User: The target is a DNA-packaging protein from Bacillota, possibly just one domain of it, and the binder is an antibody Fv.

Target sequence: MDQLLQKIKTSLRIKHDKLDDELLATIEAALIDLKLGGIHKLDVDDALIYRAIQLYCKASYGMAGEASDKYQASYDMLKVSLALAGDYNGYT

Starting Fv: VH: EVQLVQSGAEVKKPGESLKISCKGSGYNFKTKHIGWVRQMPGKGLEWMGIINPLNNGTRYSPSFQGQVTISADKSITTAYLQWSSLKASDTAMYYCARIHGTYSLDLAYWGQGTLVTVSS VL: DIVMTQTPLSSPVTLGQPASISCRSSQSLVEYGGKNQLSWLQQRPGQPPRLLIYKASNRASGVPDRFSGSGAGTDFTLKISRVEAEDVGVYYCMQSKAVPLTFGGGTKVEIK

A model of the two together, with the target as the first chain:
Amino acid sequence: MDQLLQKIKTSLRIKHDKLDDELLATIEAALIDLKLGGIHKLDVDDALIYRAIQLYCKASYGMAGEASDKYQASYDMLKVSLALAGDYNGYT
Amino acid sequence: EVQLVQSGAEVKKPGESLKISCKGSGYNFKTKHIGWVRQMPGKGLEWMGIINPLNNGTRYSPSFQGQVTISADKSITTAYLQWSSLKASDTAMYYCARIHGTYSLDLAYWGQGTLVTVSS
Amino acid sequence: DIVMTQTPLSSPVTLGQPASISCRSSQSLVEYGGKNQLSWLQQRPGQPPRLLIYKASNRASGVPDRFSGSGAGTDFTLKISRVEAEDVGVYYCMQSKAVPLTFGGGTKVEIK
């Protein structure tokens, strides 16, 4: 989790610790959202799970308006794709 | 401290609409899902559904899909449960509850409940 | 849907004596990463539910250590080592592995 937090902070260009608790809560919310979407393999070391978490966090803390909407849309598309993939949805 | 404060008791007639509220405080509202739970008089607990306040994404129990609407307004840190047309069988206590936040859907923080009475 | 079955339906207990509540699920509650997605709630008379135990065995903040959870897979137990008057109420297990989230039917603990 600490390694994931640092990777997310780098992706968001955050160089301080003042948002760490809020970012951890947002990462947790992303994992919950994926679970509710039907994704079983919630492995933060998996590249596609990490990408989904990254997009979720960018939508929450990214640039204003239109950029946030694009990250949300990308997250939603990836979530649907993972939910249909046997390696991720637990139907294997 | 985390608090969920629900709107007051309601007495309604069949066919009327209703929207009850659940205001969260003491945490970052957009980071924690809010669920709704029904308890009919003298009965157990029934999960109705859950909402992500960040994006208003919802999941409903099949028993409640199409029967209620769950929504949230993160600008005023409030979640809602709404009926377009109440039935006498909707008479119950309704709780909102926030997830624990330890990578689980466990319901850790509960509102005080809103009693809804629907009678002719 | 995952069906949750609690026994007993009622557990009258002498003050200071132990109580034990069983919860069984129709499917394994083990999620990815090996954690059991089972919680225990307490509902005192006239009050909202309160989280006691999450992930089968972890006490929630502020819950006395006389409450303990155990079990895995499909079989879970809540134990109260020494029942106190304030422990009167209805106890529910809840699974959080799969939507819809589902509760056991409840166990009423009362003082005899």

Where does the antibody sit?

Model: The modelled site is mostly helical. It takes in target residues from E22 to G37, the loop from H40 to D43, and a helical patch around Y56 and S60. Antibody residues carry H: for the heavy chain or L: for the light, and target residues have no prefix. Numbering runs sequentially along each chain, without an antibody scheme. The structures, and every verdict on whether binding strengthens, weakens or holds, are computed rather than measured.

User: With the starting design as the reference, what does H:Y103A do?

Model: H:Y103, in CDR-H3, lies against M1, E28 and L31. With alanine, predicted affinity rises, and this mutant becomes the reference. The alanine still touches E28 and L31. Elsewhere, H:K30 gains a hydrogen bond to the S60 backbone, while H:K32 loses its salt bridge to E28. Removing the bulky ring may let the heavy chain settle differently.

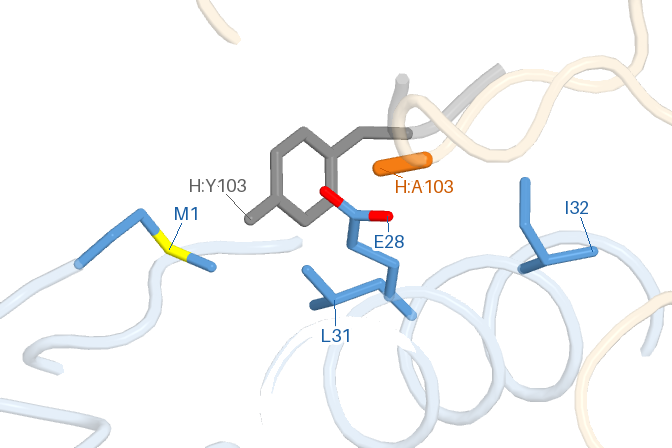
H:Y103A with target M1, E28, L31 and I32, showing the old side chain in gray, the new one in orange and target residues in blue. Each close-up shows one of several predicted models, with close polar atoms joined by dashes; the discussion ignores those that don't recur across predictions.

User: What about L:E31L?

Model: This CDR-L1 glutamate rests against K35 and forms a salt bridge with it. Predicted affinity falls sharply, so the glutamate stays. Leucine touches K35 and H40, and L:Q37 picks up a hydrogen bond to K35, but other contacts disappear, including that of L:Y32 with H40. The likely cost is the charge pair, which a hydrophobic side chain cannot supply.

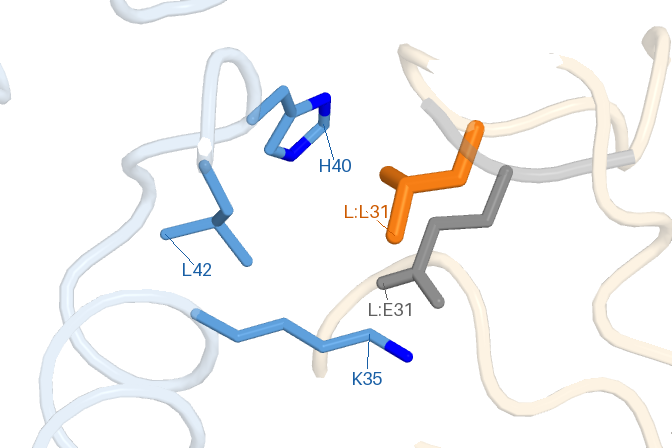
L:E31L with target K35, H40 and L42.

User: How does H:L105M fare?

Model: H:L105 in CDR-H3 nestles against I32, K35 and L36. Predicted affinity is about the same, and the reference keeps leucine. Methionine meets the same residues, while H:H33 trades contact with L36 for A29. This largely nonpolar patch seems to accept either hydrophobic side chain.

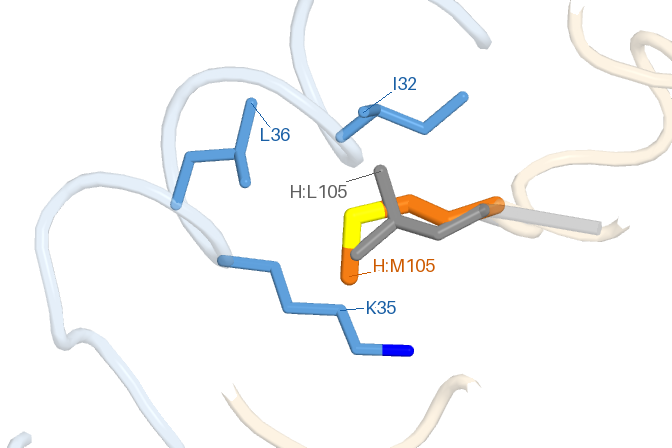
H:L105M beside target I32, K35 and L36.

User: And H:N52R, in CDR-H2?

Model: The asparagine hydrogen-bonds to D33 and Y56. The replacement brings a large fall in predicted affinity and is dropped. The mutant has no reliably modelled binding position, so its contacts are unknown. Arginine could in principle pair with an aspartate, but it may be too long for this space.

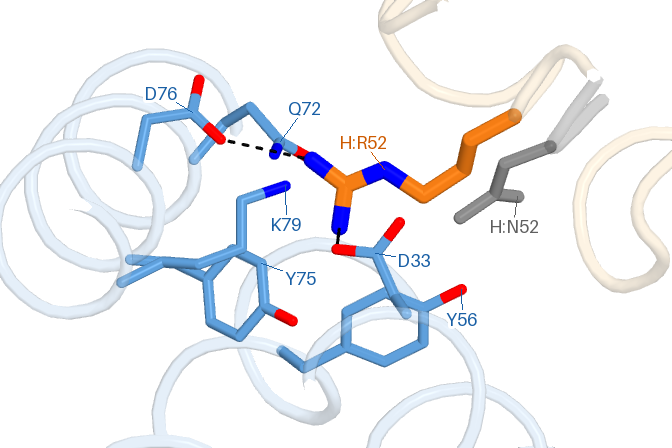
H:N52R with target residues including D33, Y56, Q72 and K79.

User: What happens with H:I50N?

Model: H:I50, also in CDR-H2, makes hydrophobic contact with L36. Predicted affinity falls steeply, and isoleucine is retained. This complex is also too uncertain to read contacts from. One plausible explanation is that a polar amide makes a poor partner for the target's leucine.

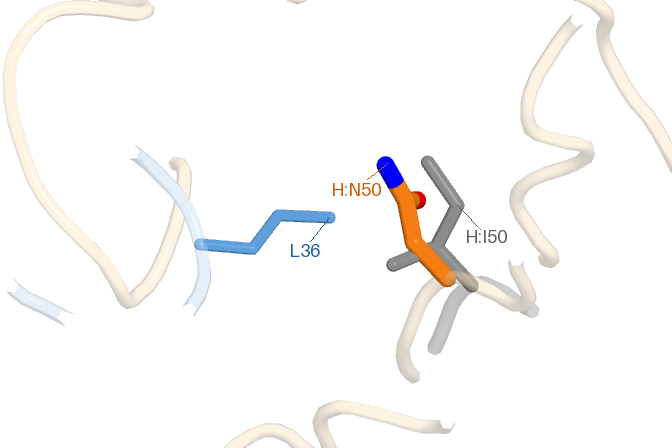
H:I50N with target L36.

User: What does H:S104R do?

Model: This CDR-H3 serine only grazes I32. With arginine, predicted affinity falls a long way, leaving the reference unchanged. Arginine makes no more of I32 than serine does, and neighbouring H:A103 loses contact with E28. Bulk or charge might disturb the loop, though the contacts do not explain so large a loss.

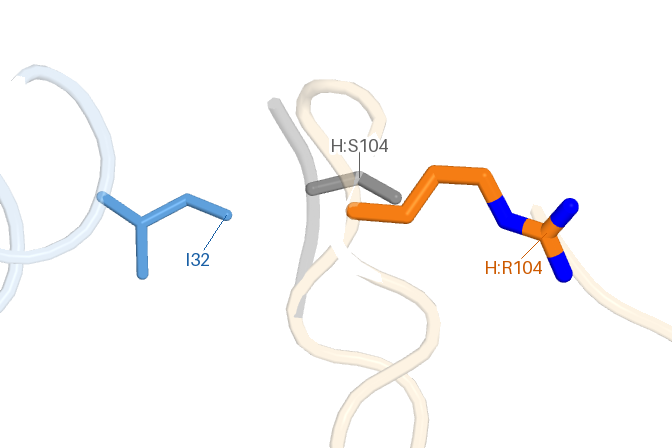
H:S104R near target I32.

User: And H:S104N at the same position?

Model: The starting point is again serine's faint contact with I32. Predicted affinity falls, though less than with arginine, and serine stays. Asparagine also just brushes I32, and H:A103 again parts from E28. Since asparagine is neutral, size seems a better shared explanation than charge.

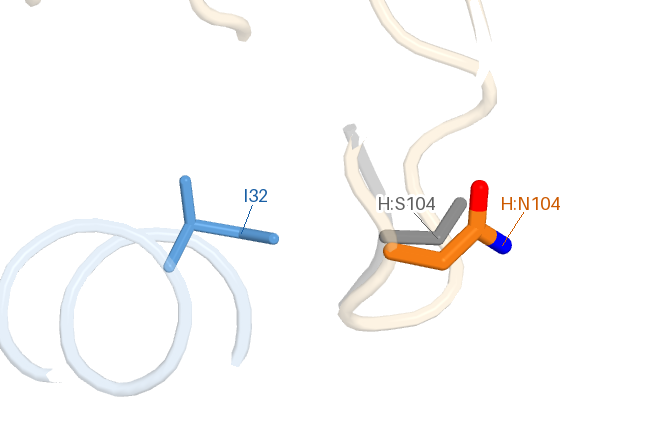
H:S104N near target I32.

User: How does H:H33L compare with the reference?

Model: H:H33 in CDR-H1 sits against I32, D33 and L36. Predicted affinity falls markedly, so the replacement is discarded. Leucine keeps the hydrophobic partners I32 and L36 but loses D33. Histidine's flat, polar ring probably suits this mixed surface better.

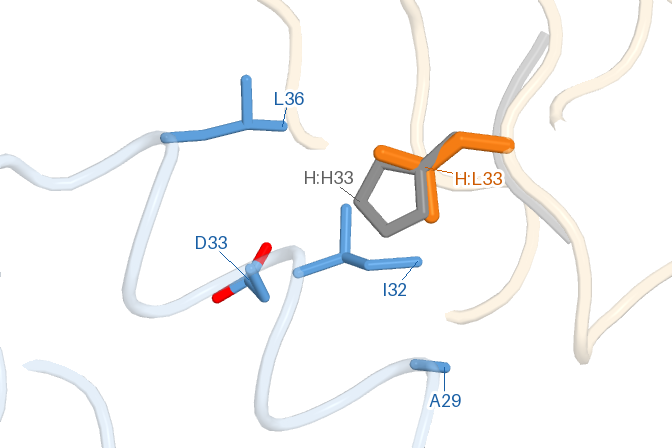
H:H33L with target A29, I32, D33 and L36.

User: What about H:H33R?

Model: This replaces the same histidine, with its contacts to I32, D33 and L36. The fall in predicted affinity is again large, and histidine remains. No dependable arrangement of the complex emerges. Taken with leucine, the result suggests that neither hydrophobicity nor positive charge substitutes for the compact ring.

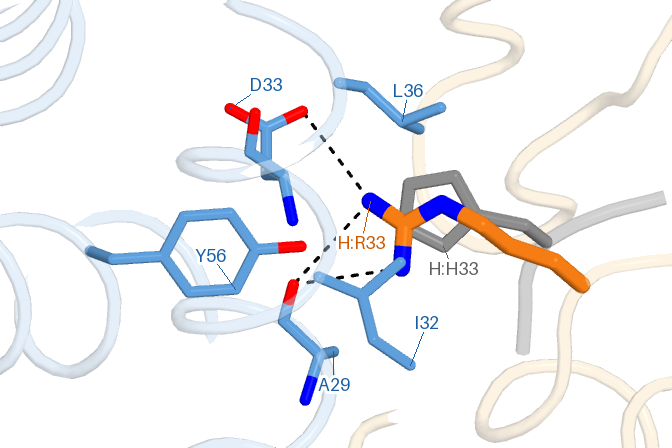
H:H33R with target A29, I32, D33, L36 and Y56.

User: What comes of H:N52Q?

Model: Glutamine adds a methylene to the side chain that hydrogen-bonds to D33 and Y56. Predicted affinity falls sharply, and the mutant is set aside. The bond to Y56 survives, but the one to D33 goes, as do H:K30's bonding to S60 and H:A103's contact with E28. New contacts from H:H33 to A29 and L:V99 to L36 do not compensate. The amide apparently needs asparagine's shorter reach.

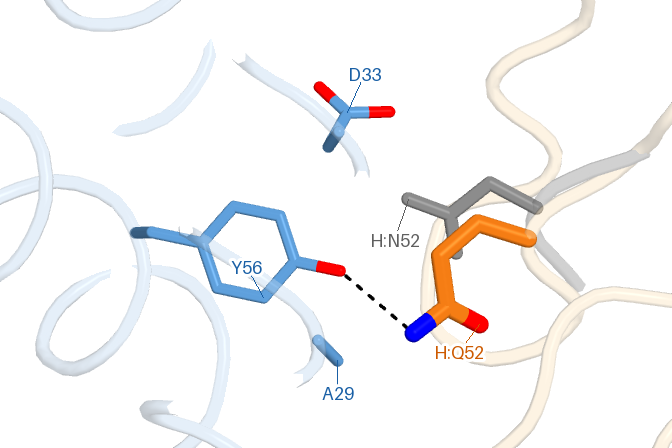
H:N52Q beside target A29, D33 and Y56.

User: And H:N52L?

Model: Here the amide that bonds to D33 and Y56 gives way to a nonpolar group of roughly similar size. Predicted affinity falls heavily, so asparagine stays. Leucine only skims A29 and Y56, H:K30 lets go of S60, and H:H33 loses D33. Together, the arginine, glutamine and leucine mutants suggest that this position needs both short length and hydrogen bonding.

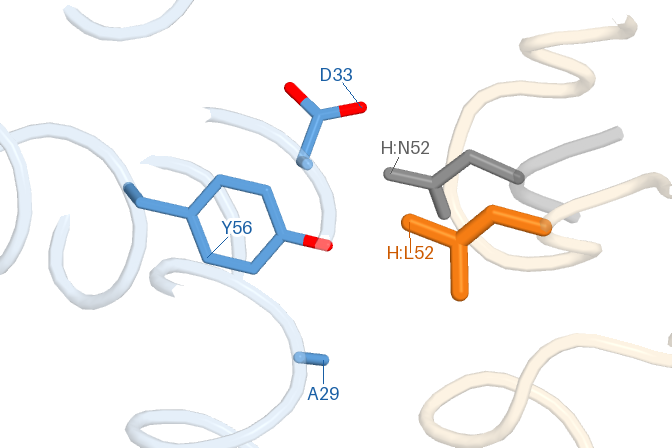
H:N52L beside target A29, D33 and Y56.

User: What does H:G57Y do?

Model: This CDR-H2 glycine has no consistent contact with the target. Predicted affinity rises, and the mutant, which also carries H:Y103A, becomes the reference. Tyrosine leans on L36 and hydrogen-bonds to its backbone, although H:H33 loses its own contact with L36. The ring probably fills unused space while its hydroxyl anchors it.

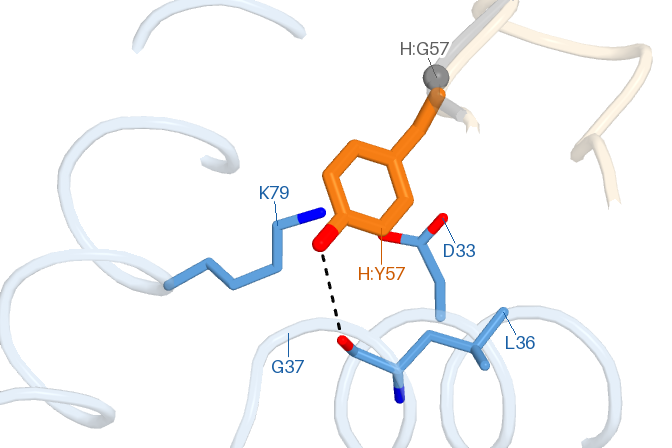
H:G57Y with target D33, L36, G37 and K79.

User: How about H:T31N?

Model: H:T31 in CDR-H1 touches A25. Predicted affinity holds roughly level, so threonine is kept. Asparagine preserves that contact and adds a hydrogen bond to E22, and H:H33 regains L36. The new bond may do little more than repay the cost of taking polar groups out of water.

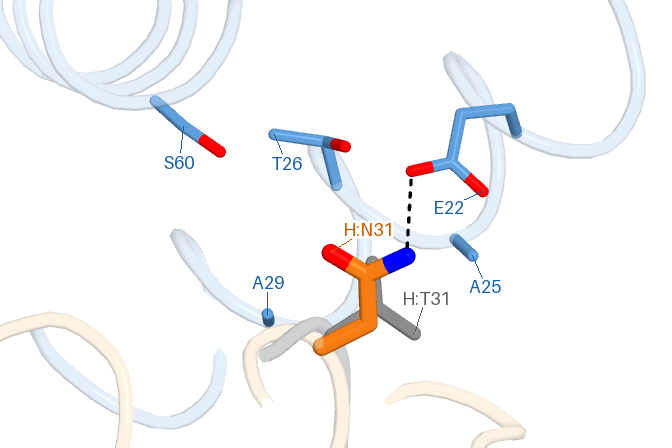
H:T31N with target E22, A25, T26, A29 and S60.

User: What happens with H:S104Y?

Model: In the present reference, the serine still has only marginal contact with I32. With tyrosine, predicted affinity falls, and the replacement is not adopted. The ring scarcely engages I32, while H:A103 loses L31 and H:H33 loses D33. Each larger residue tried here costs H:A103 a contact, which suggests that a small side chain helps position the loop.

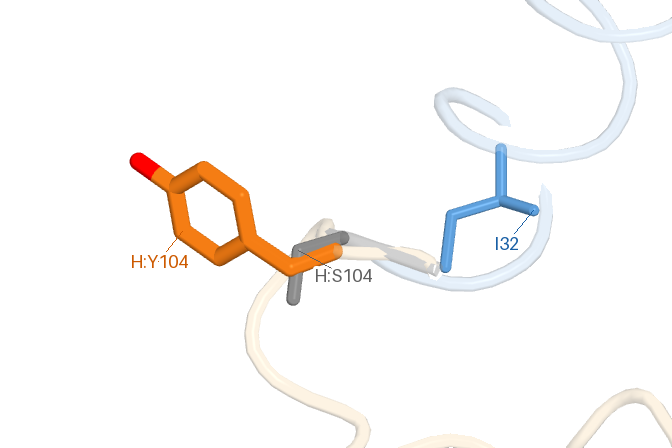
H:S104Y near target I32.

User: And H:Y57W?

Model: The tyrosine lies against L36 and hydrogen-bonds to its backbone. Predicted affinity falls, so the reference keeps tyrosine. Tryptophan spreads over L36, G37 and K79, and H:H33 gains contact with A29 and L36, but the backbone bond is gone. That well-placed bond seems to be worth more than the wider contact.

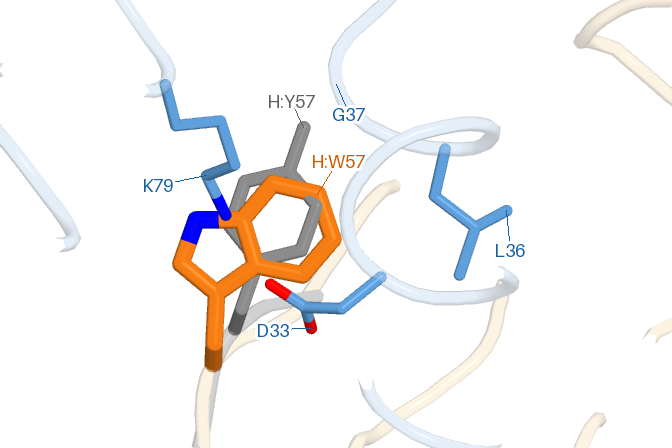
H:Y57W with target D33, L36, G37 and K79.

User: How does H:L54F fare?

Model: H:L54 in CDR-H2 rests on Y56 and S60. With phenylalanine, predicted affinity rises, making this mutant the reference. The ring keeps both partners and also reaches A59. Meanwhile H:N55 gains a hydrogen bond to D33, and H:H33 loses contact with that aspartate. Broader coverage of the helix and the new bond may both contribute.

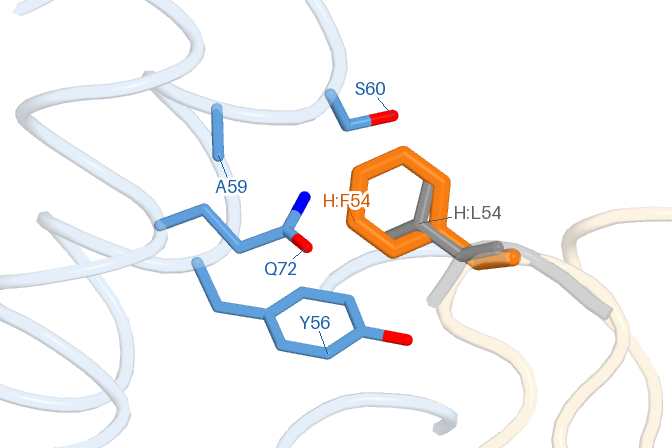
H:L54F with target Y56, A59, S60 and Q72.

User: Which design is best overall?

Model: It is the one combining H:Y103A, H:G57Y and H:L54F, with the light chain unchanged. Its predicted affinity is far above that of the start, and its interface is modelled with confidence, though whether it really binds is unknown.

Final Fv: VH: EVQLVQSGAEVKKPGESLKISCKGSGYNFKTKHIGWVRQMPGKGLEWMGIINPFNNYTRYSPSFQGQVTISADKSITTAYLQWSSLKASDTAMYYCARIHGTASLDLAYWGQGTLVTVSS VL: DIVMTQTPLSSPVTLGQPASISCRSSQSLVEYGGKNQLSWLQQRPGQPPRLLIYKASNRASGVPDRFSGSGAGTDFTLKISRVEAEDVGVYYCMQSKAVPLTFGGGTKVEIK

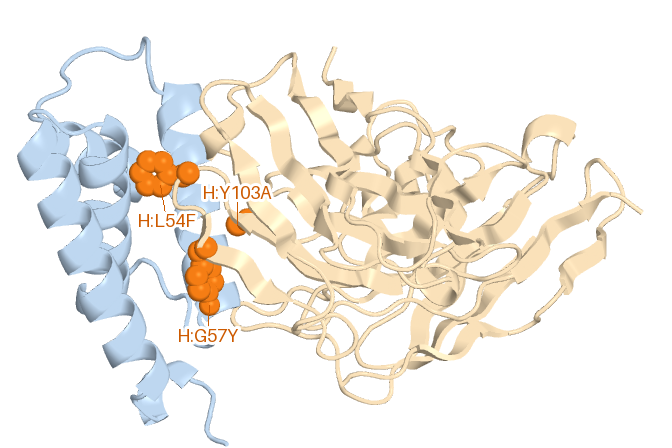
The whole final complex, with the target pale blue, the binder pale orange and the side chains from H:L54F, H:G57Y and H:Y103A as orange spheres.

User: So what does this target want from a binder?

Model: The predictions favor hydrophobic cover for I32 and L36, surrounded by closely fitted polar contacts. H:I50 and H:L105 supply that cover, with methionine tolerated in place of the leucine, and the ring of H:H33 lies against A29 and I32. Among the polar contacts, they favor the short amide of H:N52 for D33 and Y56, and the negative charge of L:E31 for K35. H:R59 on L36 and L:Y32 on the H40 to D43 loop also belong to the interface, though no replacement tests them.

Aromatic residues are favored in CDR-H2, where H:F54 covers Y56, A59 and S60 and H:Y57 bonds to the L36 backbone. In CDR-H3, the preference is for the small side chains of H:A103 and H:S104.

The predictions argue against lengthening H:N52 or making it nonpolar, making H:I50 polar, removing the charge of L:E31, enlarging H:S104, or exchanging H:H33 for leucine or arginine. They also disfavor giving up the hydrogen bond of H:Y57 for a bigger ring, even one that touches more of the target.